# Reshaping a nanobody's interface with nitrogen regulatory protein

The target is nitrogen regulatory protein, with this sequence: MTDTSLTIENILAPELTLCRVPASSKKRVMETIAEQIQQHDALLSDTQIFTNLVARERLGSTGIGQGIAIPHCRLEGLDHVVGVLLTLEEGVAFDAIDNQPVDLVFTLIVPKEATSEHLELLSQLAEKFNERAFCDQLRQCTDAGSLYRRMTAETS

The starting design is a nanobody: QVQLQESGGGLVQAGDSLRLSCTTSGSTIIPLGMGWFRQAPGEEREFGASIDFFGGTDYADSVKGRFTISRDNAKNTVYLQMNSLKAEDTAVYYCAAFTGTNLRSRSSVGYWGQGTQVTVSS

The predicted pose of the binder on its target:
Amino acid sequence: MTDTSLTIENILAPELTLCRVPASSKKRVMETIAEQIQQHDALLSDTQIFTNLVARERLGSTGIGQGIAIPHCRLEGLDHVVGVLLTLEEGVAFDAIDNQPVDLVFTLIVPKEATSEHLELLSQLAEKFNERAFCDQLRQCTDAGSLYRRMTAETS
Amino acid sequence: QVQLQESGGGLVQAGDSLRLSCTTSGSTIIPLGMGWFRQAPGEEREFGASIDFFGGTDYADSVKGRFTISRDNAKNTVYLQMNSLKAEDTAVYYCAAFTGTNLRSRSSVGYWGQGTQVTVSS
């Protein structure tokens, strides 16, 4: 398929980066994500996004361990990937695979016909989140601007 | 140290069904997808079916319409429902966890199970 033009930097906007969000439940986290996406792009329905995120979560938690979750869903009518990064003020029960609360959340909303290109993006995300020091740096950010810059900075 | 453990293989007659299971354990990783490959004696391990992180499925032409891949994320388990089995389906079936993006390719598999034998007699 195409080259590496689909990157975290290209799919994440500063307005879709939220720092130390006070949400206290998985449901509220997903509501917050859906609401922020609609505020950023009014053509996208927060109700539909929330419904699709919940439907995916019912198939099994998207909490991947070590305080991280990657909520995701396909969205009909979407023609690009939408990413949302947030950190939580307090860890939230997420039924994660290791039963630890989640405080670092990266959401991926993908087009219904998405294939290998979106897997490449996931691969980039997985590499970042496999680095414990990087995740701790994200958690230490105290404002959305710093969080956004940290997440989108190129590493070398 | 991701470990993949298959189960459900065995000896069946042509036309029968079998359901294979693959359970993931060990260190957590984010696989880009899971799948099933199979290897008949004297042949290379060939792609059978895959399910990607986002739930999209793909099948080899030889099994399309007869095999169904699914997963239960709460149990960290991937299934292969094999219907209308034929003698040609006789093979060792391997669970695969993909770390590369081409979910049809052996080279994209980061972790393999030990395999489970499926034998279809006529």

All structures and binding changes described here come from computer prediction, not from measurement. Residues are numbered sequentially along each chain, without an antibody numbering scheme.

The nanobody sits against a largely hydrophobic surface formed by a target helix and neighbouring strands. From CDR1, Ile30 and Leu32 lie against target Leu122 and nearby residues. From CDR2, Phe53 and Phe54 flank target His72. Target Leu119 meets the nanobody's Asp52 and Phe54, along with Thr101 and Leu103 of CDR3. In the framework, Asn73 rests on target Gly60, and Arg71 lies near the like charge of target Arg56.

Each design adds mutations to the running best, initially this starting nanobody, and is compared with it.

## Design 1

The mutations are Leu32→Met, Phe54→Leu and Leu103→Ser. Leu32 lies against target Leu122 and Ser123, and Leu103 against target Leu119. Phe54 nestles among target His72, Leu108, Val110, His118 and Leu119, while its backbone hydrogen-bonds to target Arg74.

The design ranks far lower and is dropped. No reliable binding pose emerges, so new contacts cannot be read. Losing both an aromatic ring and a leucine plausibly removes too much hydrophobic packing.

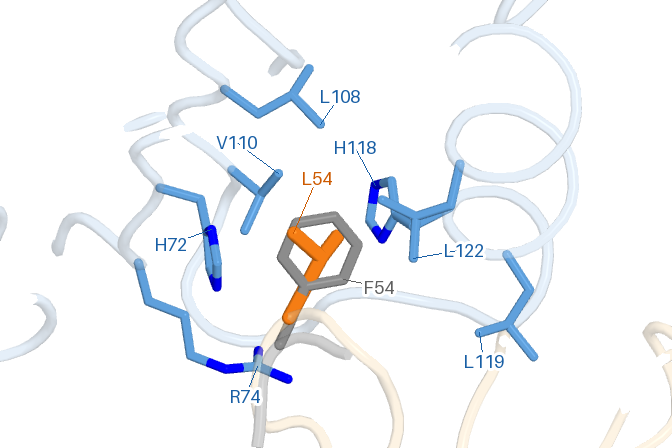
Phe54→Leu near target His72, Val110 and His118, with the old side chain gray, the new one orange and target residues blue. In every panel, a dashed line is a polar contact in that particular model; the text goes by what most predictions agree on, which may be fewer bonds.

## Design 2

Next come Thr28→Ile, Leu32→Trp and Asp52→Leu. Thr28 only grazes target Ile64 and Ile97, while Leu32 and Asp52 sit along the target helix, the latter on Leu119.

Predicted binding is much weaker, and the starting design stays. The nanobody's placement becomes uncertain. All three replacements are more hydrophobic, but shape matters too, and tryptophan may be too bulky for the space beside the helix.

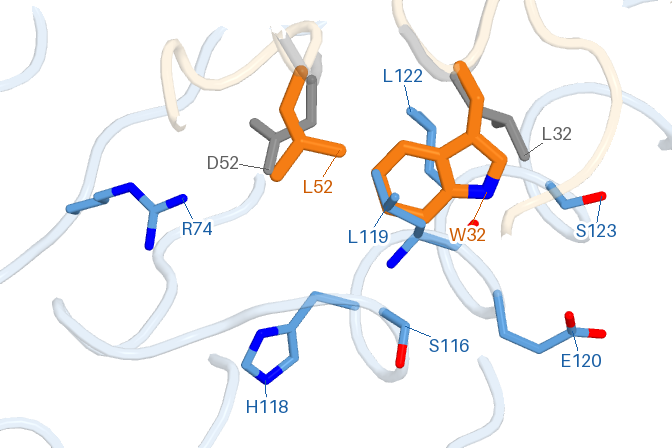
Leu32→Trp and Asp52→Leu near target Leu119, Leu122 and Ser123, with the variant laid onto the earlier design's pose.

## Design 3

This design combines Pro31→Leu, Leu32→Ile and Thr101→Val. Pro31 brushes target Leu122, Leu32 contacts target Leu122 and Ser123, and Thr101 rests on target Leu119 and Glu120.

It comes out ahead in the prediction, and all three mutations enter the running best. Ile32 keeps the leucine's partners and also reaches target Leu119, while Leu31 and Val101 retain the old contacts. Elsewhere, Thr28 settles on target Gly65, and the Ile30 backbone gains a hydrogen bond to target Asn130.

Isoleucine branches closer to the backbone than leucine, and valine replaces threonine's hydroxyl with a methyl group. Both could improve the fit around target Leu119, though the credit belongs to the whole set.

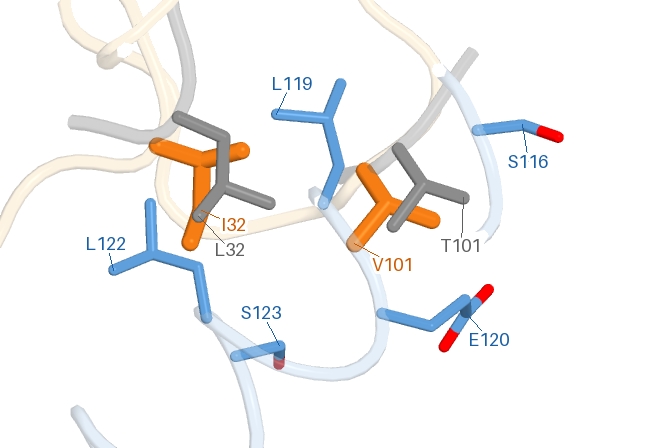
Leu32→Ile and Thr101→Val beside target Leu119, Glu120, Leu122 and Ser123.

## Design 4

Here the mutations are Leu31→Ile, Ile32→Val and Leu103→Ser. Leu31 lightly touches target Leu122, Ile32 spans target Leu119, Leu122 and Ser123, and Leu103 leans on target Leu119.

The set is expected to reduce affinity sharply, so design 3 remains the running best. Ile31 stays peripheral, Val32 keeps only target Leu122, and Ser103 makes no lasting contact. The Ile30 hydrogen bond also disappears. The smaller side chains at 32 and 103 both let go of target Leu119, a likely source of the loss.

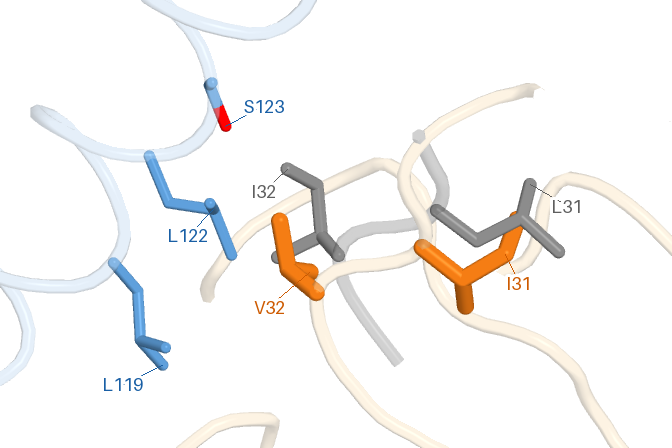
Ile32→Val and Leu31→Ile beside target Leu119, Leu122 and Ser123.

## Design 5

Ile30→Tyr, Leu31→Pro and Phe53→Pro are made together. Ile30 fits among target Ile64, Ile70, Leu122, Ala126 and Phe129. Leu31 skims target Leu122, and Phe53 covers target Ile70, His72 and Leu122.

The design falls far behind in the prediction and is discarded, with no dependable pose. Tyrosine may overfill the hollow around position 30, while proline at 53 removes a ring and constrains the backbone. Pro31 is a less likely cause, since the starting design accommodates it.

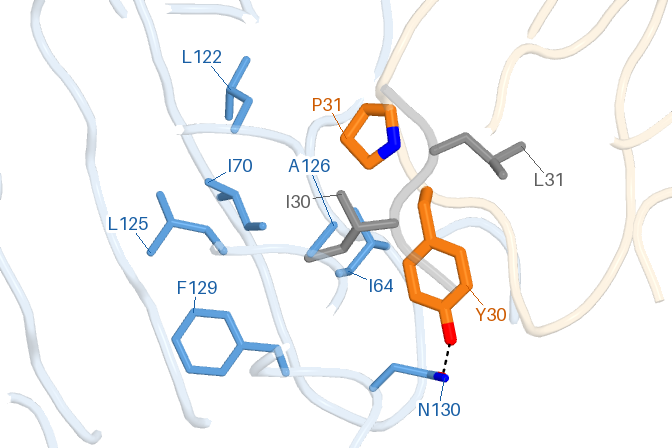
Ile30→Tyr and Leu31→Pro near target Ile64, Leu122, Ala126 and Phe129.

## Design 6

The mutations are Thr28→Tyr, Asp52→Phe and Phe53→Tyr. Thr28 lies along target Gly65 and Gln66, hydrogen-bonding to the latter. Asp52 contacts target Leu119, and Phe53 sits over target Ile70, His72 and Leu122.

This combination ranks far below design 3, which stays. The prediction cannot place it with confidence. Every replacement is larger than the original, so crowding is a reasonable guess.

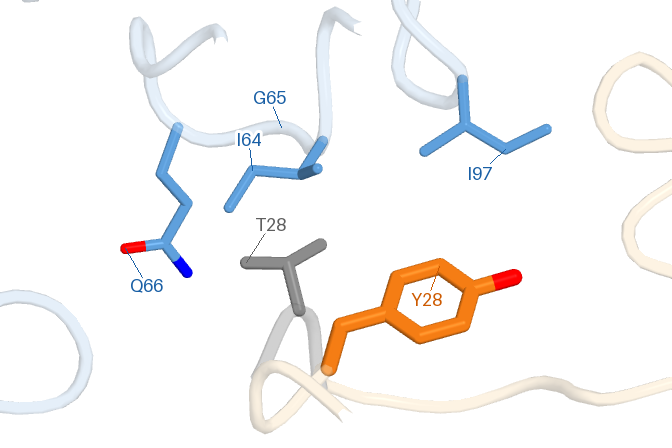
Thr28→Tyr near target Ile64, Gly65 and Gln66, with the variant laid onto the earlier design's pose.

## Design 7

Asp52→Leu, Phe53→Tyr and Phe54→Leu alter consecutive CDR2 residues. Together, the originals cover the target from Ile70 and His72 across Leu108 and Val110 to His118, Leu119 and Leu122.

Predicted binding is far weaker, and the mutations are left behind. No trustworthy pose remains to inspect. Leucine cannot reproduce the flat face of Phe54, and tyrosine brings a hydroxyl to a mostly nonpolar patch, but the individual effects are unresolved.

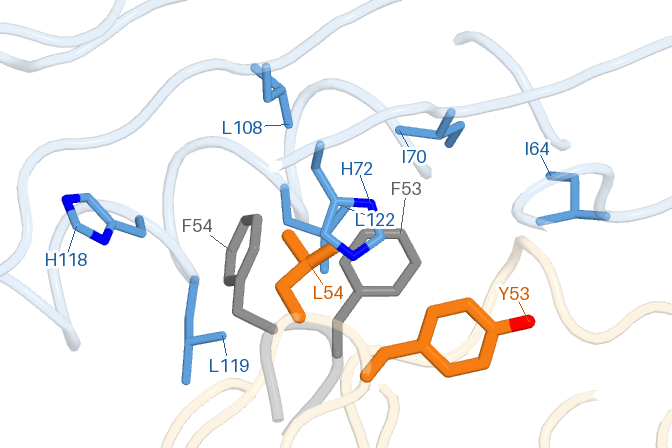
Phe54→Leu and Phe53→Tyr near target Ile70, His72 and His118, with the variant laid onto the earlier design's pose.

## Design 8

Three CDR1 positions change: Thr28→Gly, Ile29→Val and Met34→Val. Thr28 contacts target Gly65 and Gln66, Ile29 rests on target Asn130, and Met34 has no consistent target contact.

The design ranks higher and becomes the running best, carrying all three mutations forward. Gly28 forms a backbone-to-backbone hydrogen bond with target Ile64. Val29 just brushes target Ile64 and Asn130, and Val34 stays off the interface. Nearby, Ser27 gains contact with target Asp98, and Ile30 with target Leu125.

With no side chain, glycine can approach closely and adopt unusual backbone angles. That may let CDR1 seat more snugly, although the two valines could also contribute.

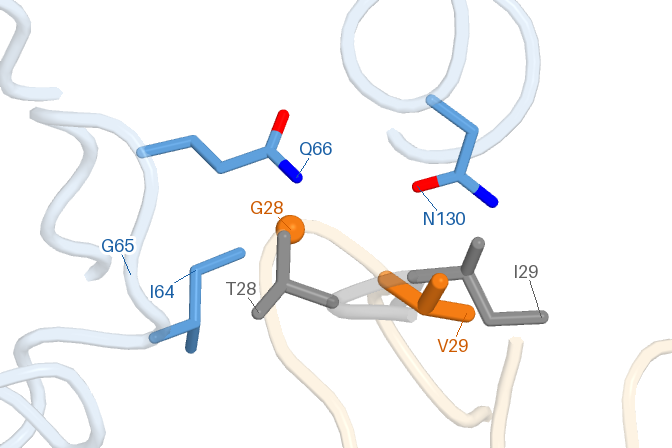
Thr28→Gly and Ile29→Val beside target Ile64, Gly65, Gln66 and Asn130.

## Design 9

Gly28→Thr, Val29→Ile and Val101→Thr restore starting residues. Gly28 holds the backbone bond to target Ile64, Val29 grazes target Ile64 and Asn130, and Val101 lies on target Leu119 and Glu120.

The reversions are expected to reduce affinity, so design 8 stays. Thr28 makes only glancing contacts without the backbone bond, Ile29 skims target Asn130, and Ser27 leaves target Asp98. Thr101 gains a hydrogen bond to target Glu120, but this apparently does not compensate. Exposed polar groups already bond with water, so pairing them often yields little.

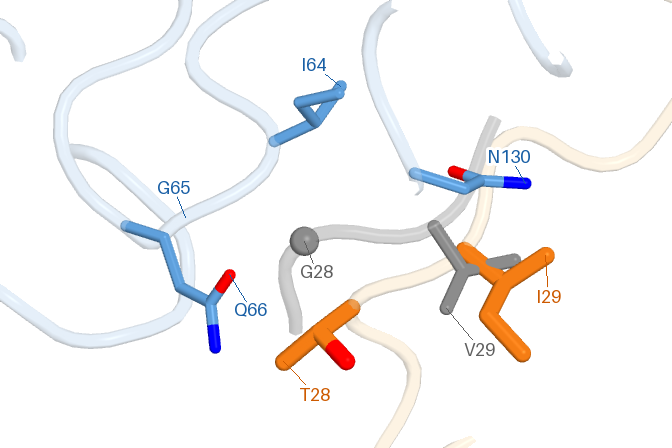
Gly28→Thr and Val29→Ile near target Ile64, Gln66 and Asn130.

## Design 10

The mutations are Ser27→His, Ile32→Pro and Gly56→Glu. Ser27 contacts target Gly65 and Asp98, Ile32 lies across target Leu119, Leu122 and Ser123, and Gly56 has no regular partner.

The design comes out far behind in the prediction and is not kept. His27 retains only target Asp98, and Pro32 scarcely reaches target Leu119 and Leu122. Glu56 meets target Ala114 and forms a salt bridge with target Arg74. The lost packing on the helix probably outweighs this new charge pair.

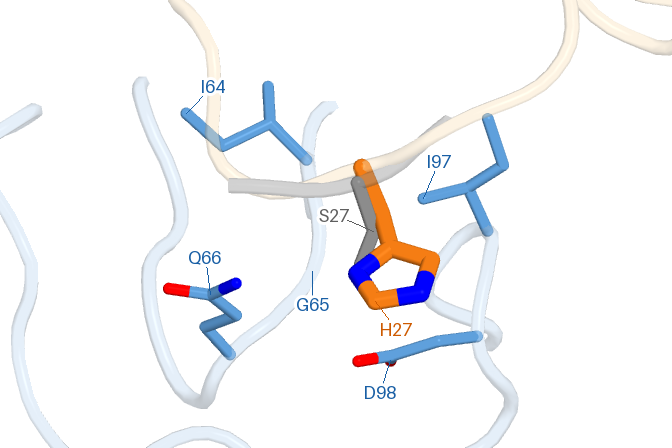
Ser27→His near target Gly65, Ile97 and Asp98.

## Design 11

This design carries Val29→Asn, Phe53→Tyr and Val101→Thr. Val29 sits lightly by target Ile64 and Asn130, Phe53 against target Ile70, His72 and Leu122, and Val101 against target Leu119 and Glu120.

It ranks much lower, leaving design 8 in place. Asn29 grazes target Asn130 and Thr101 keeps the valine's contacts, but Tyr53 loses target Ile70. Ser27 parts from target Asp98, and Ile30 loses both target Leu125 and its hydrogen bond. The tyrosine hydroxyl may be unwelcome here, consistent with designs 6 and 7, though it is never tested alone.

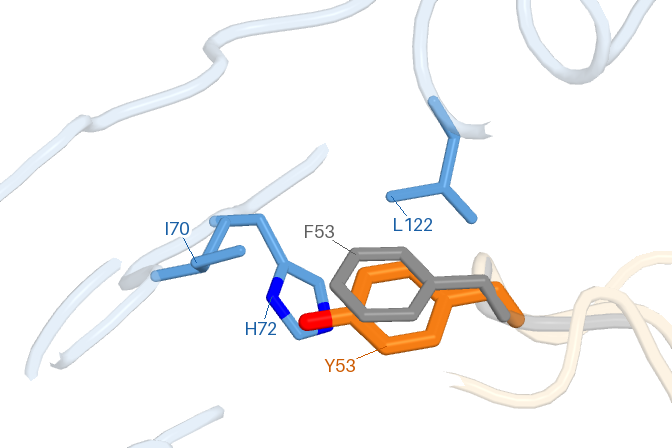
Phe53→Tyr beside target Ile70, His72 and Leu122.

## Design 12

Gly28→Thr and Val29→Ile are joined by Ile32→Leu. Gly28 and Val29 sit by target Ile64, the glycine bonded to its backbone, while Ile32 contacts target Leu119, Leu122 and Ser123.

Predicted binding is weaker, and the running best is unchanged. Thr28 rests on target Ile64, Gly65 and Gln66 without the backbone bond, Ile29 brushes target Asn130, and Leu32 misses target Leu119. Ser27 and Ile30 lose the same interactions as in design 11. Together with design 9, this suggests that the smaller pair at 28 and 29 helps position the loop.

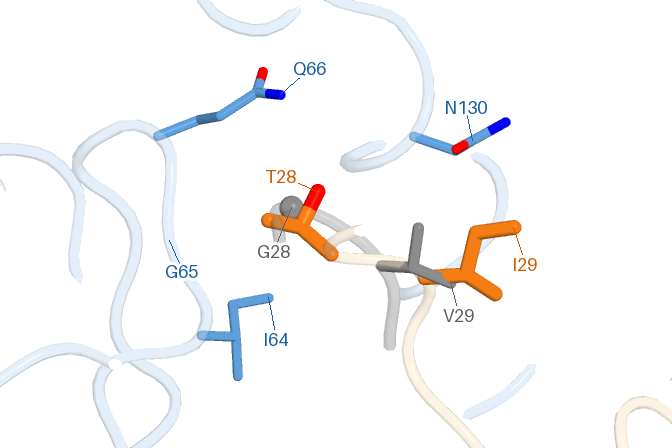
Gly28→Thr and Val29→Ile beside target Ile64, Gly65 and Gln66.

## Design 13

The mutations are Gly26→Phe, Phe54→Ser and Val101→Ile. Gly26 is just within reach of target Ile97, Phe54 sits among target His72, Val110, His118 and Leu119, and Val101 contacts target Leu119 and Glu120.

A large drop in affinity is predicted, so design 8 stays. The pose is too uncertain to interpret. Serine would leave the phenylalanine's pocket mostly empty, a plausible cause, though the larger residues at 26 and 101 may also matter.

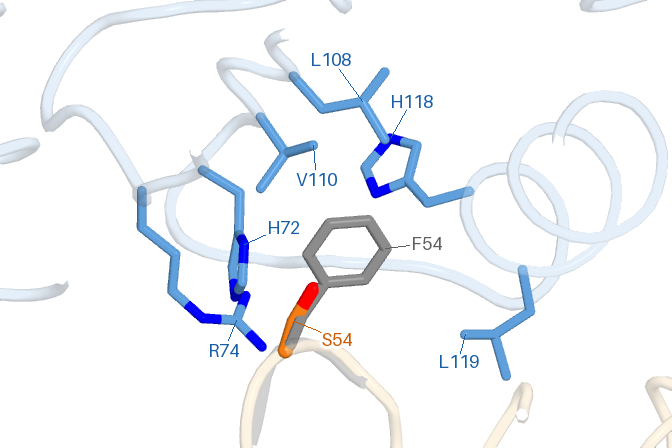
Phe54→Ser near target His72, Val110 and His118, with the variant laid onto the earlier design's pose.

## Design 14

Ile32→Val, Phe53→Leu and Phe54→Trp come next. Ile32 lies on the target helix, while the phenylalanines flank target His72, with Phe53 reaching target Ile70 and Phe54 reaching target Val110.

The design ranks far lower and is set aside, without a convincing pose. Positions 32 and 53 shrink while 54 grows, possibly creating gaps and crowding at once. Keeping an aromatic ring at 54 is not enough in this combination.

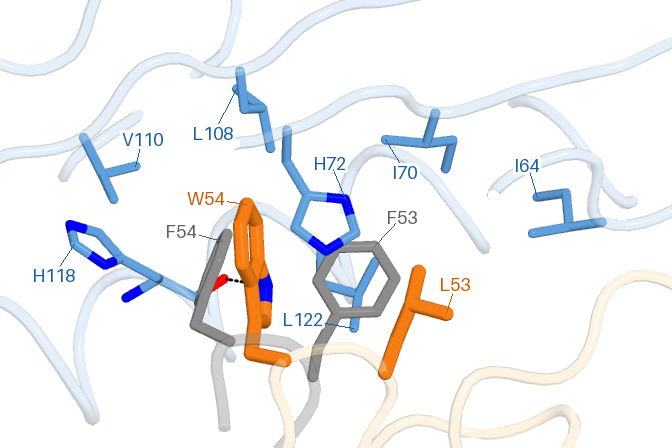
Phe54→Trp and Phe53→Leu near target Ile70, His72, Val110 and His118.

## Design 15

The mutations are Ser27→Lys, Gly28→Ala and Ile30→Ala. Ser27 contacts target Gly65 and Asp98, and Gly28 bonds to target Ile64. Ile30 is surrounded by target Ile64, Ile70, Leu122, Leu125, Ala126 and Phe129.

Predicted binding is much weaker, and the set is not adopted. Lys27 only grazes target Gln66 and Asn130, making no salt bridge with target Asp98. Ala28 has no stable contact, and Ala30 merely brushes target Ala126. The framework's Ala74 also loses a backbone bond to target Leu59. Emptying the hollow around position 30 likely loosens the wider interface.

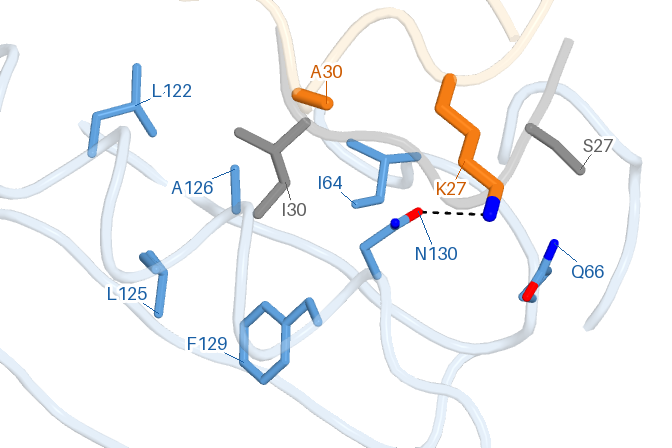
Ile30→Ala and Ser27→Lys near target Ile64, Gln66, Ala126 and Asn130.

## What the predictions favor

Design 8 is the best overall and ranks far above the start, with a confidently predicted interface. It carries Thr28→Gly, Ile29→Val, Pro31→Leu, Leu32→Ile, Met34→Val and Thr101→Val.

Its sequence is: QVQLQESGGGLVQAGDSLRLSCTTSGSGVILIGVGWFRQAPGEEREFGASIDFFGGTDYADSVKGRFTISRDNAKNTVYLQMNSLKAEDTAVYYCAAFTGVNLRSRSSVGYWGQGTQVTVSS

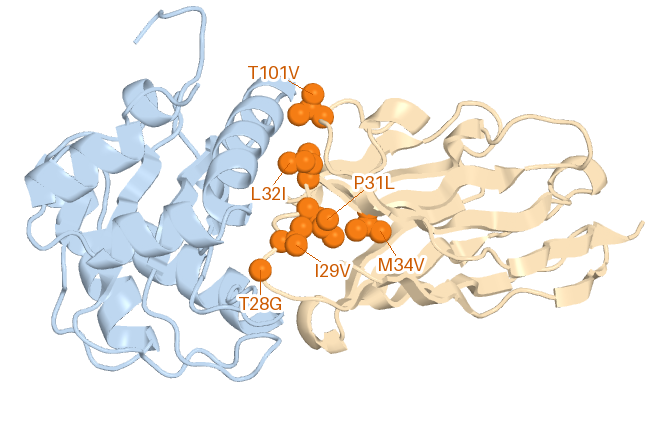
The final complex, with the target pale blue, the nanobody pale orange and side chains that differ from the start shown as orange spheres.

Because mutations always come in groups, the preferences at single positions are inferences. The predictions favor closely fitted hydrophobic side chains at the centre. The nanobody's Ile30 fills the hollow between target Ile64 and Phe129, Phe53 and Phe54 flank target His72, and Ile32 and Val101 cover target Leu119. Asp52 and Leu103 are also retained, as every design replacing either ranks far lower.

At the edge, the predictions favor small residues, with Ser27 beside target Asp98, Gly28 close to the backbone of target Ile64, and valine at 29. Backbone hydrogen bonds from the nanobody's Ile30, Phe54 and Ala74 to target Asn130, Arg74 and Leu59, respectively, complete the fit.

The changes to avoid are shrinking or enlarging the side chains at 30, 32, 53 and 54, putting a hydroxyl on the ring at 53, and giving up close packing in exchange for a peripheral salt bridge or hydrogen bond.